# A nanobody at the surface of an SRPBCC family protein

The surface that the nanobody covered on its target, an SRPBCC family protein, was made largely of loops and helices. It presented exposed backbone and a group of aromatic and aliphatic side chains, together with a glutamate and a lysine. Every structure and effect reported here was computed, not measured.

Target sequence: MSDSKKPTWSASGVVDAPPKEVWKALVRFLEQSGLGKVTVDEAERRVSLQGEWWYRGEHIVKDHNGGSLIQYRVYNIAPGTTRWMVPLFAPSKGKLREQFQDLLRTLGQTLRAGARYRPSKISSE

Starting nanobody: EVQLVESGGGVVQPGRSLRLSCAASGFSILFSIMSWVRQAPGKGLEWIGDIPGNDITNYNPSLKSLVTISRDDSTNTLYLQMNSLRAEDTAIYYCAKSKGSKPTDIYLWGKGTLVTVSS

In silico complex, binder last:
């Protein structure tokens, strides 16, 4: 369990493909990225990618009107002694948005499906 | 596997410029603090600078006018641009990854790339 209960940033996206197919493609993409340690929870369709200091990115795939909703949450998992410092070094929220949008585009291309970004209203919590 | 691989070293004439690269794998440089460090023959390690995810770079004051650290997040690659090279810049150059927020928290080093500045 992460030391943080609230994400530092979150966003959602919609992919016009069945959740099972979206989830499989998402897991494959993250595992092949080589950008961190990937942890998969099949039952919850949750996959996370975790760095060695502060970053944990978590994706959950849910059903959405016959397509899929991807919820993306970024957590600060730094040890308590350094957690407060992370905002001084972390990438901008615009950069995080750009990377998530790129992920959605990649999934849409791979699955030959529409994909679109949905900004989150929970960014400061 | 977490790995750092430097490249771009070689023999260069004084006064010239050189750009070194560091390819990272197994982790994202965007979510890390990355550093360049060098070691001249027979000398200790000399910190050159670092770059966190927000791109606010920090430099060794004695080298600040001669070096620029940058990164390309799409290729997960760190760069060191060096200008007006001098014989005393001959060294093995390492890229490094901090575990925490301090330069002294370096736990992962590349194998290094040799730069020789010789006329």
């Amino acid at each position: 369990m992460s030391d943080s209960k609230k994400p530092t940033w979150s966003a959602s996206g919609v992919v016009d493909a069945p959740p099972k197919e979206v989830w499989k493609a998402l897991v494959r993409f993250l595992e092949q990225s080589g950008l961190g340690k990937v942890t998969v929870d099949e039952a919850e369709r949750r996959v996370s990618l975790q760095g060695e200091w502060w970053y944990r990115g978590e994706h959950i795939v849910k059903d959405h009107n016959g397509g899929s909703l991807i919820q993306y949450r970024v957590y600060n998992i730094a040890p308590g002694t350094t957690r407060w410092m992370v905002p001084l070094f972390a990438p901008s929220k615009g950069k995080l948005r750009e990377q998530f949008q790129d992920l959605l585009r990649t999934l849409g291309q791979t699955l030959r499906a529409g994909a679109r970004y949905r900004p989150s209203k929970i960014s400061s919590e | 596997e977490v790995q750092l691989v430097e490249s771009g070293g070689g023999v260069v004439q004084p006064g010239r410029s050189l750009r070194l690269s560091c390819a990272a794998s197994g982790f994202s440089i965007l979510f890390s603090i990355m550093s360049w460090v060098r070691q001249a023959p027979g000398k200790g390690l000399e910190w050159i600078g670092d770059i966190p995810g927000n791109d606010i770079t920090n430099y060794n004051p004695s080298l600040k006018s001669l070096v620029t650290i940058s990164r390309d997040d799409s290729t997960n690659t760190l760069y060191l641009q060096m200008n007006s090279l001098r014989a005393e810049d001959t060294a093995i150059y390492y890229c490094a990854k901090s575990k925490g927020s301090k330069p002294t928290d370096i736990y992962l080093w590349g194998k290094g790339t040799l730069v020789t500045v010789s006329s």

Numbering runs sequentially along each chain and follows no antibody scheme. At the start, the binder's CDR1 loop met target residues Gly34, Leu35, Trp54, Tyr55, Pro91 and the helix bearing Lys95. CDR2 lay against the target's Phe89, and CDR3 reached its Glu52. Each variant was made from the best design so far, the incumbent, and compared with it.

## 1. F27W

Phe27, in the binder's CDR1, formed a backbone-to-backbone hydrogen bond with target Gly34. The F27W variant was predicted to bind about on par with the incumbent, which stayed in place. Tryptophan kept the same bond, and a contact made through the main chain probably depended little on which ring was attached.

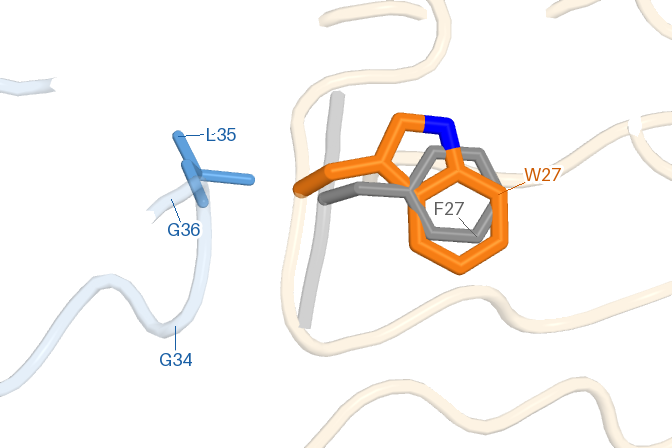
F27W beside target Gly34, Leu35 and Gly36, with the old side chain in gray, the new one in orange and target residues in blue. Each close-up shows one of several predicted models, with close polar atoms joined by dashes; the description keeps to bonds found in a majority of the models.

## 2. Y107E

The binder's Tyr107, in CDR3, lay against target Glu52 and hydrogen-bonded to it. With Y107E, the binder was expected to hold the target far less avidly than the incumbent, and tyrosine was kept. No reliable placement emerged for the variant, so its contacts could not show why glutamate fared so badly.

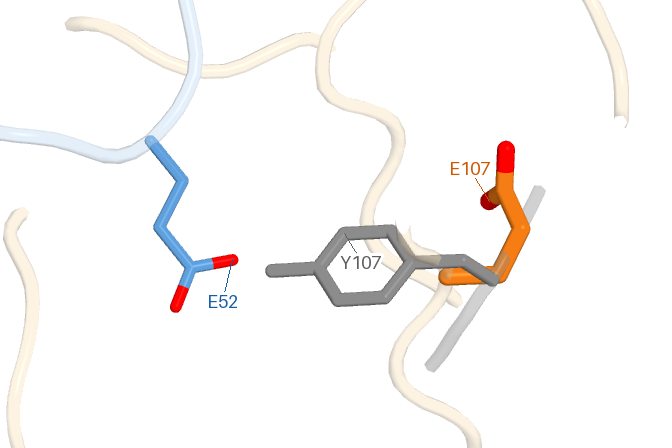
Y107E laid onto the earlier design's pose, beside target Glu52.

## 3. N54Y

Asn54 of CDR2 hydrogen-bonded to the backbone of target Leu88 and met target Phe89 through both packing and a main-chain hydrogen bond. The N54Y variant's computed affinity was far lower than the incumbent's, and it was set aside. Its position on the target was uncertain. A long phenol ring probably could not reproduce the short polar reach of asparagine toward exposed backbone.

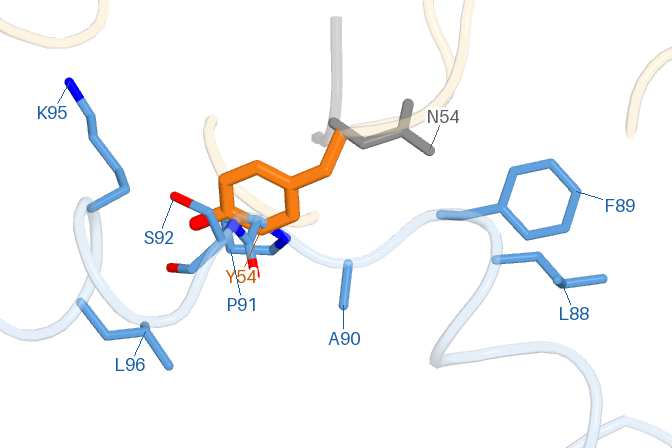
N54Y superimposed on the earlier pose, near target Leu88, Phe89, Pro91 and Lys95.

## 4. F31Y

Phe31 of CDR1 nestled among target Trp54, Tyr55, Pro91 and Leu96, with its backbone hydrogen-bonded to Trp54. Versus the incumbent, F31Y was predicted to bind far worse and was dropped. No dependable complex was obtained. The added hydroxyl may have lacked either room or a polar partner in this largely hydrophobic pocket.

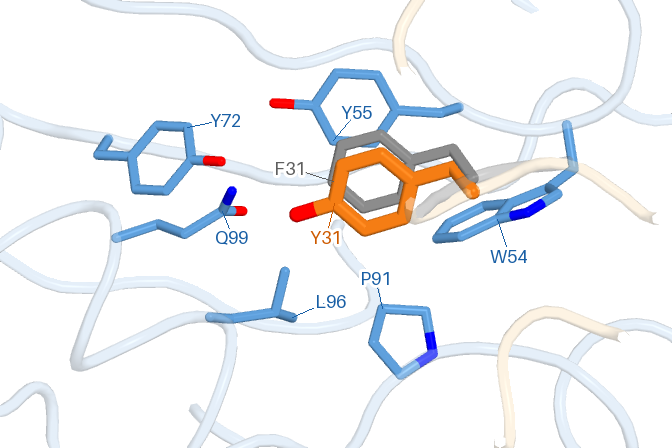
F31Y placed on the earlier pose, among target Trp54, Tyr55, Tyr72, Pro91 and Leu96.

## 5. S28F

Ser28, also in CDR1, rested on target Leu35, and their backbones shared a hydrogen bond. After S28F, the binder was expected to bind more loosely, so serine stayed. The variant could not be placed with confidence. Although phenylalanine is a natural partner for leucine, its bulk may have hindered the close approach of the backbones.

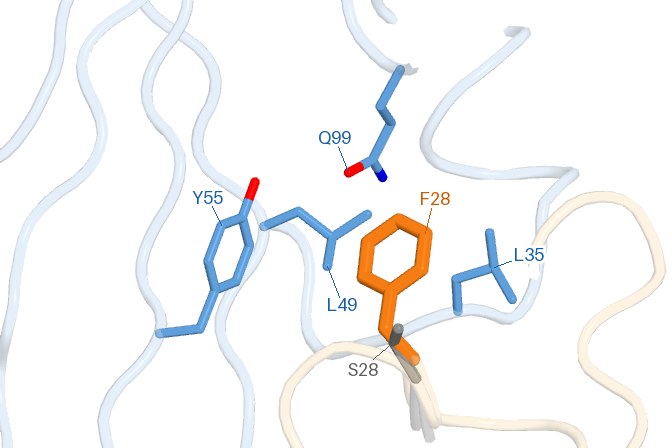
S28F with target Leu35, Leu49, Tyr55 and Gln99.

## 6. S28I

This mutation put a branched aliphatic side chain in place of the same binder serine, the backbone partner of target Leu35. The S28I variant was predicted to show weaker binding than the incumbent and was not retained. Ile28 still touched Leu35, but the hydrogen bond was gone. Branching next to the main chain plausibly disturbed the pairing, and hydrophobic contact did not appear to make up for it.

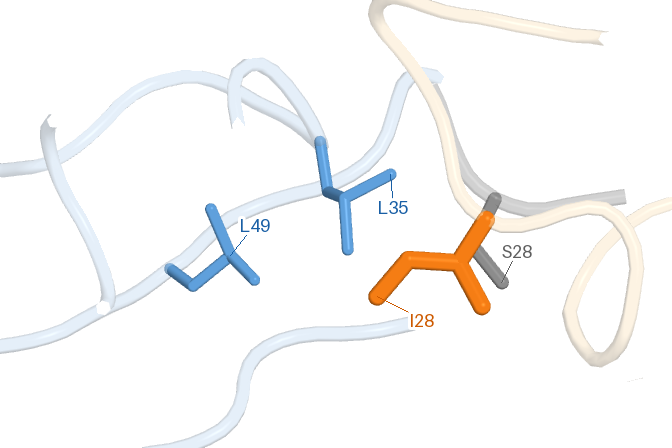
S28I beside target Leu35 and Leu49.

## 7. F31H

Histidine offered a smaller, more polar ring in place of binder Phe31, which contacted target Trp54, Tyr55, Pro91 and Leu96. The binder with F31H was expected to bind far less avidly than the incumbent, and phenylalanine remained. No trustworthy arrangement of the chains emerged. An imidazole would probably fill the pocket less completely and cost more to remove from water.

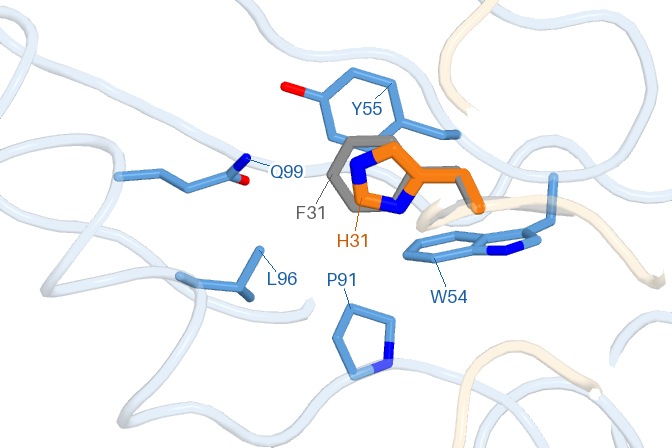
F31H laid onto the earlier pose, with target Trp54, Tyr55, Pro91, Leu96 and Gln99.

## 8. G53F

Gly53 of CDR2 paired its backbone with that of target Phe89. The modelled affinity of G53F was far below the incumbent's, and the mutation was discarded. The variant's binding mode was unresolved. Glycine permits close approaches and unusual backbone angles, either of which a benzyl side chain could have prevented.

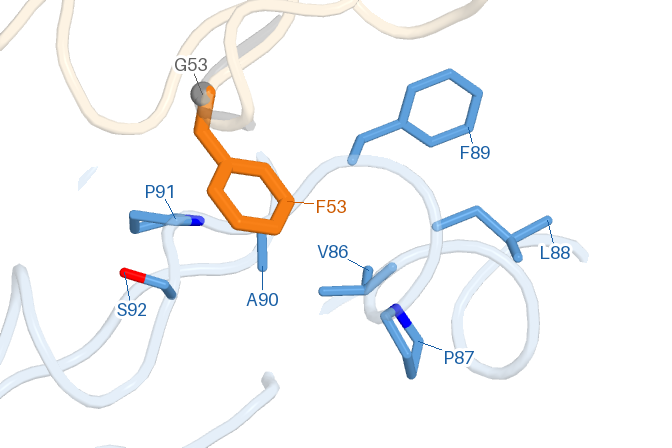
G53F superimposed on the earlier pose, along the target segment from Val86 to Ser92.

## 9. G100R

Gly100, in CDR3, made no consistent contact with the target. Versus the incumbent, G100R was computed to bind far worse, and glycine stayed. The variant had no well-defined pose, and there was no direct contact whose loss could explain the result. The loop may have needed glycine's flexibility, or lacked space for arginine.

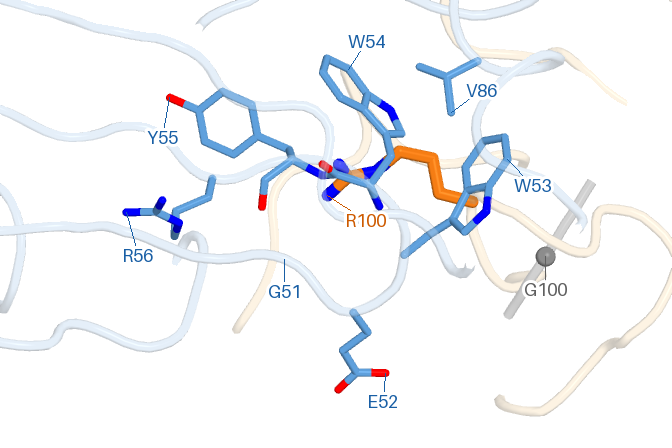
G100R placed on the earlier pose, near target Glu52, Trp53, Trp54 and Arg56.

## 10. S28N

Asparagine introduced an amide at binder position 28, where serine touched target Leu35 and bonded to its backbone. After S28N, the binder was predicted to bind more tightly, and this variant became the incumbent. Asn28 preserved both interactions, while the framework's Asp73 ceased to pack against target Lys95. These contacts did not explain the gain, although a compact polar residue seemed more compatible with the backbone pairing than the hydrophobic ones had been.

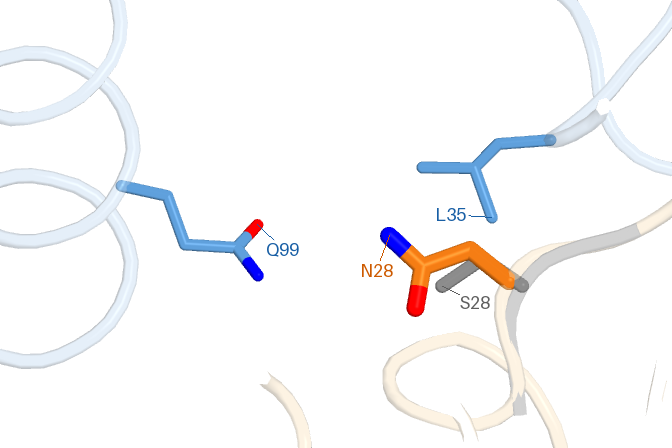
S28N with target Leu35 and Gln99.

## 11. F31W

On the Asn28 background, tryptophan replaced binder Phe31 in the pocket lined by target Trp54, Tyr55, Pro91 and Leu96. The F31W variant was expected to show far weaker binding than the incumbent and was rejected. It could not be positioned reliably, perhaps because indole was too large. Taken with tyrosine and histidine, the result suggested a pocket sensitive to both size and polarity.

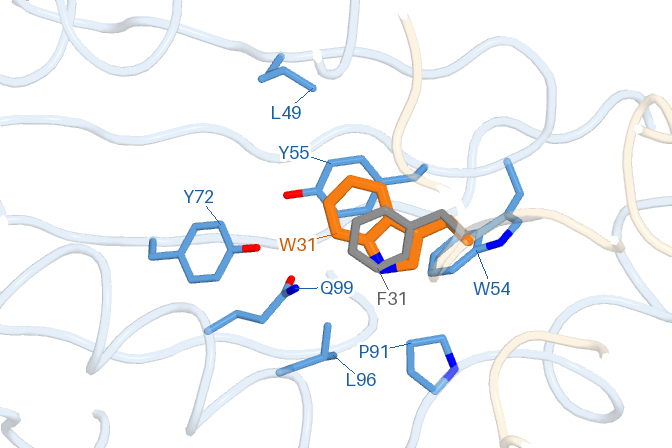
F31W laid onto the earlier pose, among target Leu49, Trp54, Tyr55, Pro91 and Leu96.

## 12. S101P

In the incumbent, Ser101 of CDR3 leaned on target Phe89. With S101P, the binder was predicted to hold the target more avidly, and the mutation was carried forward alongside S28N. Pro101 touched target Trp53, Thr82 and Met85 as well as Phe89, though binder Asn76 lost its contact with target Leu35. The nonpolar ring probably suited this mostly hydrophobic patch, and it may also have stiffened the loop in a useful shape.

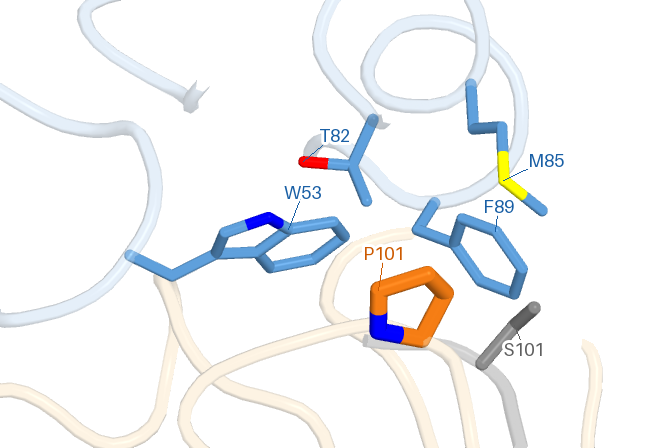
S101P with target Trp53, Thr82, Met85 and Phe89.

## 13. Y107D

Binder Tyr107 still hydrogen-bonded to target Glu52 when it was exchanged for aspartate. The Y107D variant's computed affinity was higher than the incumbent's, and it took over that role. Asp107 sat close to the like-charged Glu52. Elsewhere, binder Asn76 regained target Leu35, and binder Pro101 lost target Thr82.

The contacts did not account for the improvement, since neighboring carboxylates ordinarily repel. Glutamate had fared very differently here, but in a binder lacking S28N/S101P, so the effects of side-chain length and background could not be separated.

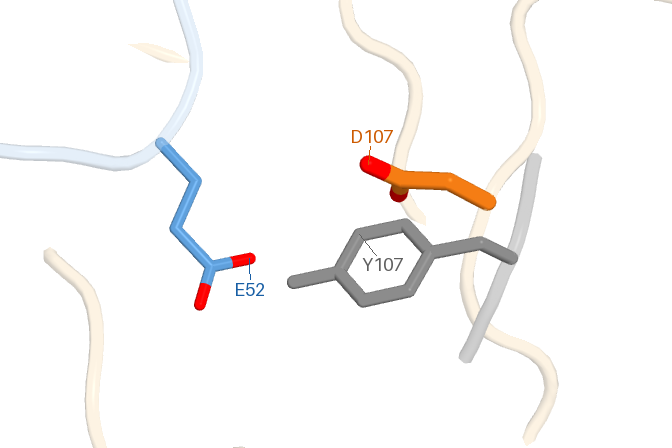
Y107D beside target Glu52.

## 14. L30Y

Leu30 of CDR1 lay against target Pro91, Lys95 and Gln99. Versus the incumbent, now S28N/S101P/Y107D, L30Y was predicted to bind far worse and was not adopted. Tyr30 contacted a different set of target residues: Ala25, Arg28 and Thr110. The binder also lost the packing of its Ile33 on target Trp53 and its Asn54 on target Phe89, along with the salt bridge from its Lys97 to target Glu52. The nanobody had apparently shifted as a whole, perhaps because the larger ring did not fit the original site.

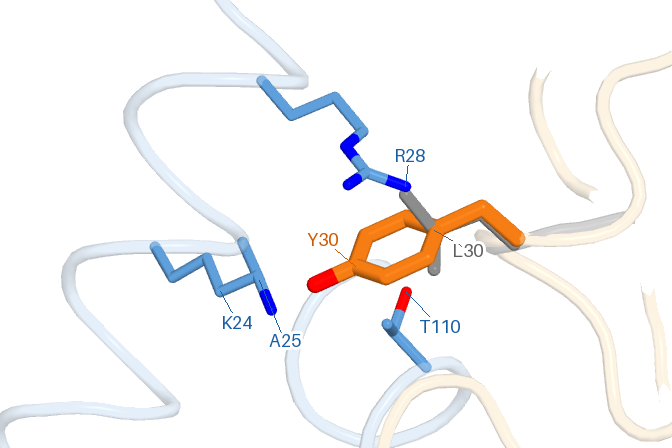
L30Y with the old binder laid onto the new pose, near target Lys24, Ala25, Arg28 and Thr110.

## 15. I33E

Ile33 of CDR1 packed against the aromatic side chains of target Trp53 and Phe89. After I33E, the binder was expected to bind far more loosely, and isoleucine was retained. No convincing binding geometry was found. A carboxylate between these rings would presumably give up its water without gaining a countercharge.

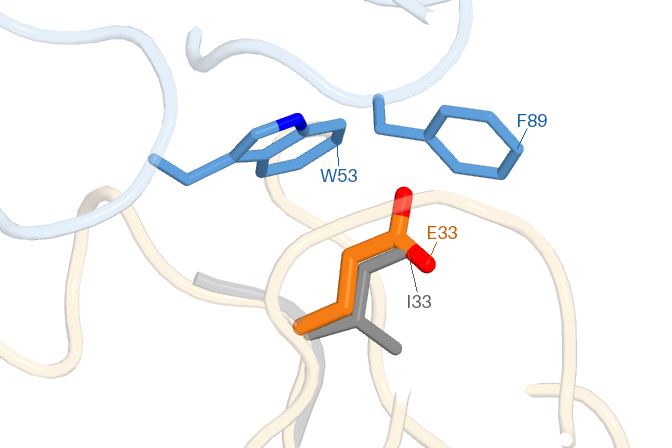
I33E superimposed on the earlier pose, with target Trp53 and Phe89.

## 16. S98D

Ser98 of CDR3 only grazed target Trp53. The S98D variant was predicted to show far weaker binding than the incumbent and was left behind. Its placement was uncertain, and so slight an original contact did not explain so large an effect. The new charge might have disturbed the conformation of CDR3.

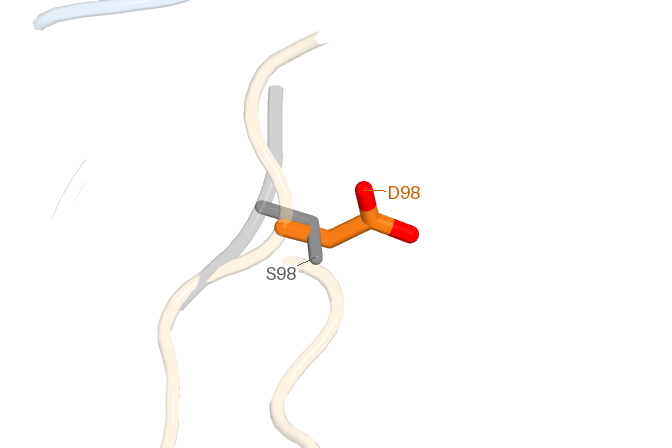
S98D placed on the earlier pose, with no target residue close enough to be drawn.

## 17. I56S

Ile56 of CDR2 had no lasting contact with the target. The binder with I56S was expected to bind about as avidly as the incumbent, which remained unchanged. Serine made no persistent contact either, consistent with a position outside the interface.

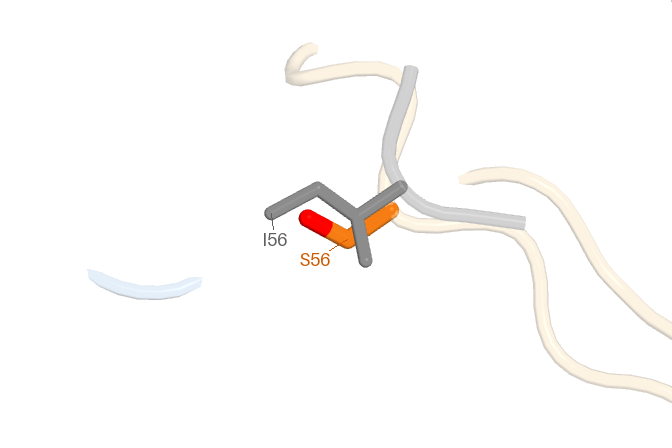
I56S, with no target residue near enough to be shown.

## The preferred design and what the target favored

The best design of the series carried S28N/S101P/Y107D. It was predicted to bind far better than the start, and its interface was modelled with moderate confidence.

Final nanobody: EVQLVESGGGVVQPGRSLRLSCAASGFNILFSIMSWVRQAPGKGLEWIGDIPGNDITNYNPSLKSLVTISRDDSTNTLYLQMNSLRAEDTAIYYCAKSKGPKPTDIDLWGKGTLVTVSS

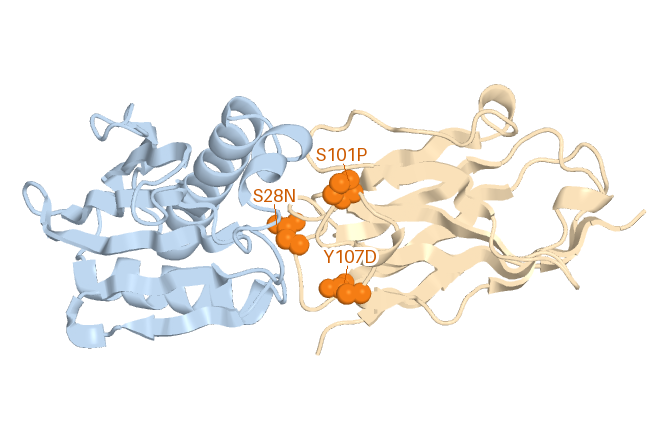
The whole final complex, with the target in pale blue, the binder in pale orange and the side chains that differ from the start as orange spheres.

The predictions favored a closely fitted nonpolar center. On the binder, this meant phenylalanine at 31 for the pocket beside target Trp54, leucine at 30 against target Pro91 and the adjoining helix, isoleucine at 33 on target Trp53 and Phe89, and proline at 101 on target Met85 and Phe89.

Around that center, they favored compact residues that let backbones meet: binder Gly26 and Asn28 opposite target Gly34 and Leu35, and binder Gly53 and Asn54 along target Leu88 and Phe89. Salt bridges joined binder Asp73 to target Lys95 and binder Lys97 to target Glu52, although neither was tested by mutation. Aspartate was preferred at binder position 107 in the final background, for reasons that remained unclear, while tryptophan at 27 and serine at 56 made little difference.

The changes to avoid in the binder, according to the predictions, were other aromatic rings at 31, large hydrophobic side chains at 28, bulky replacements at 30, 53, 54 and 100, and acidic residues at 33 and 98. Glutamate at 107 was also disfavored, at least in the starting background.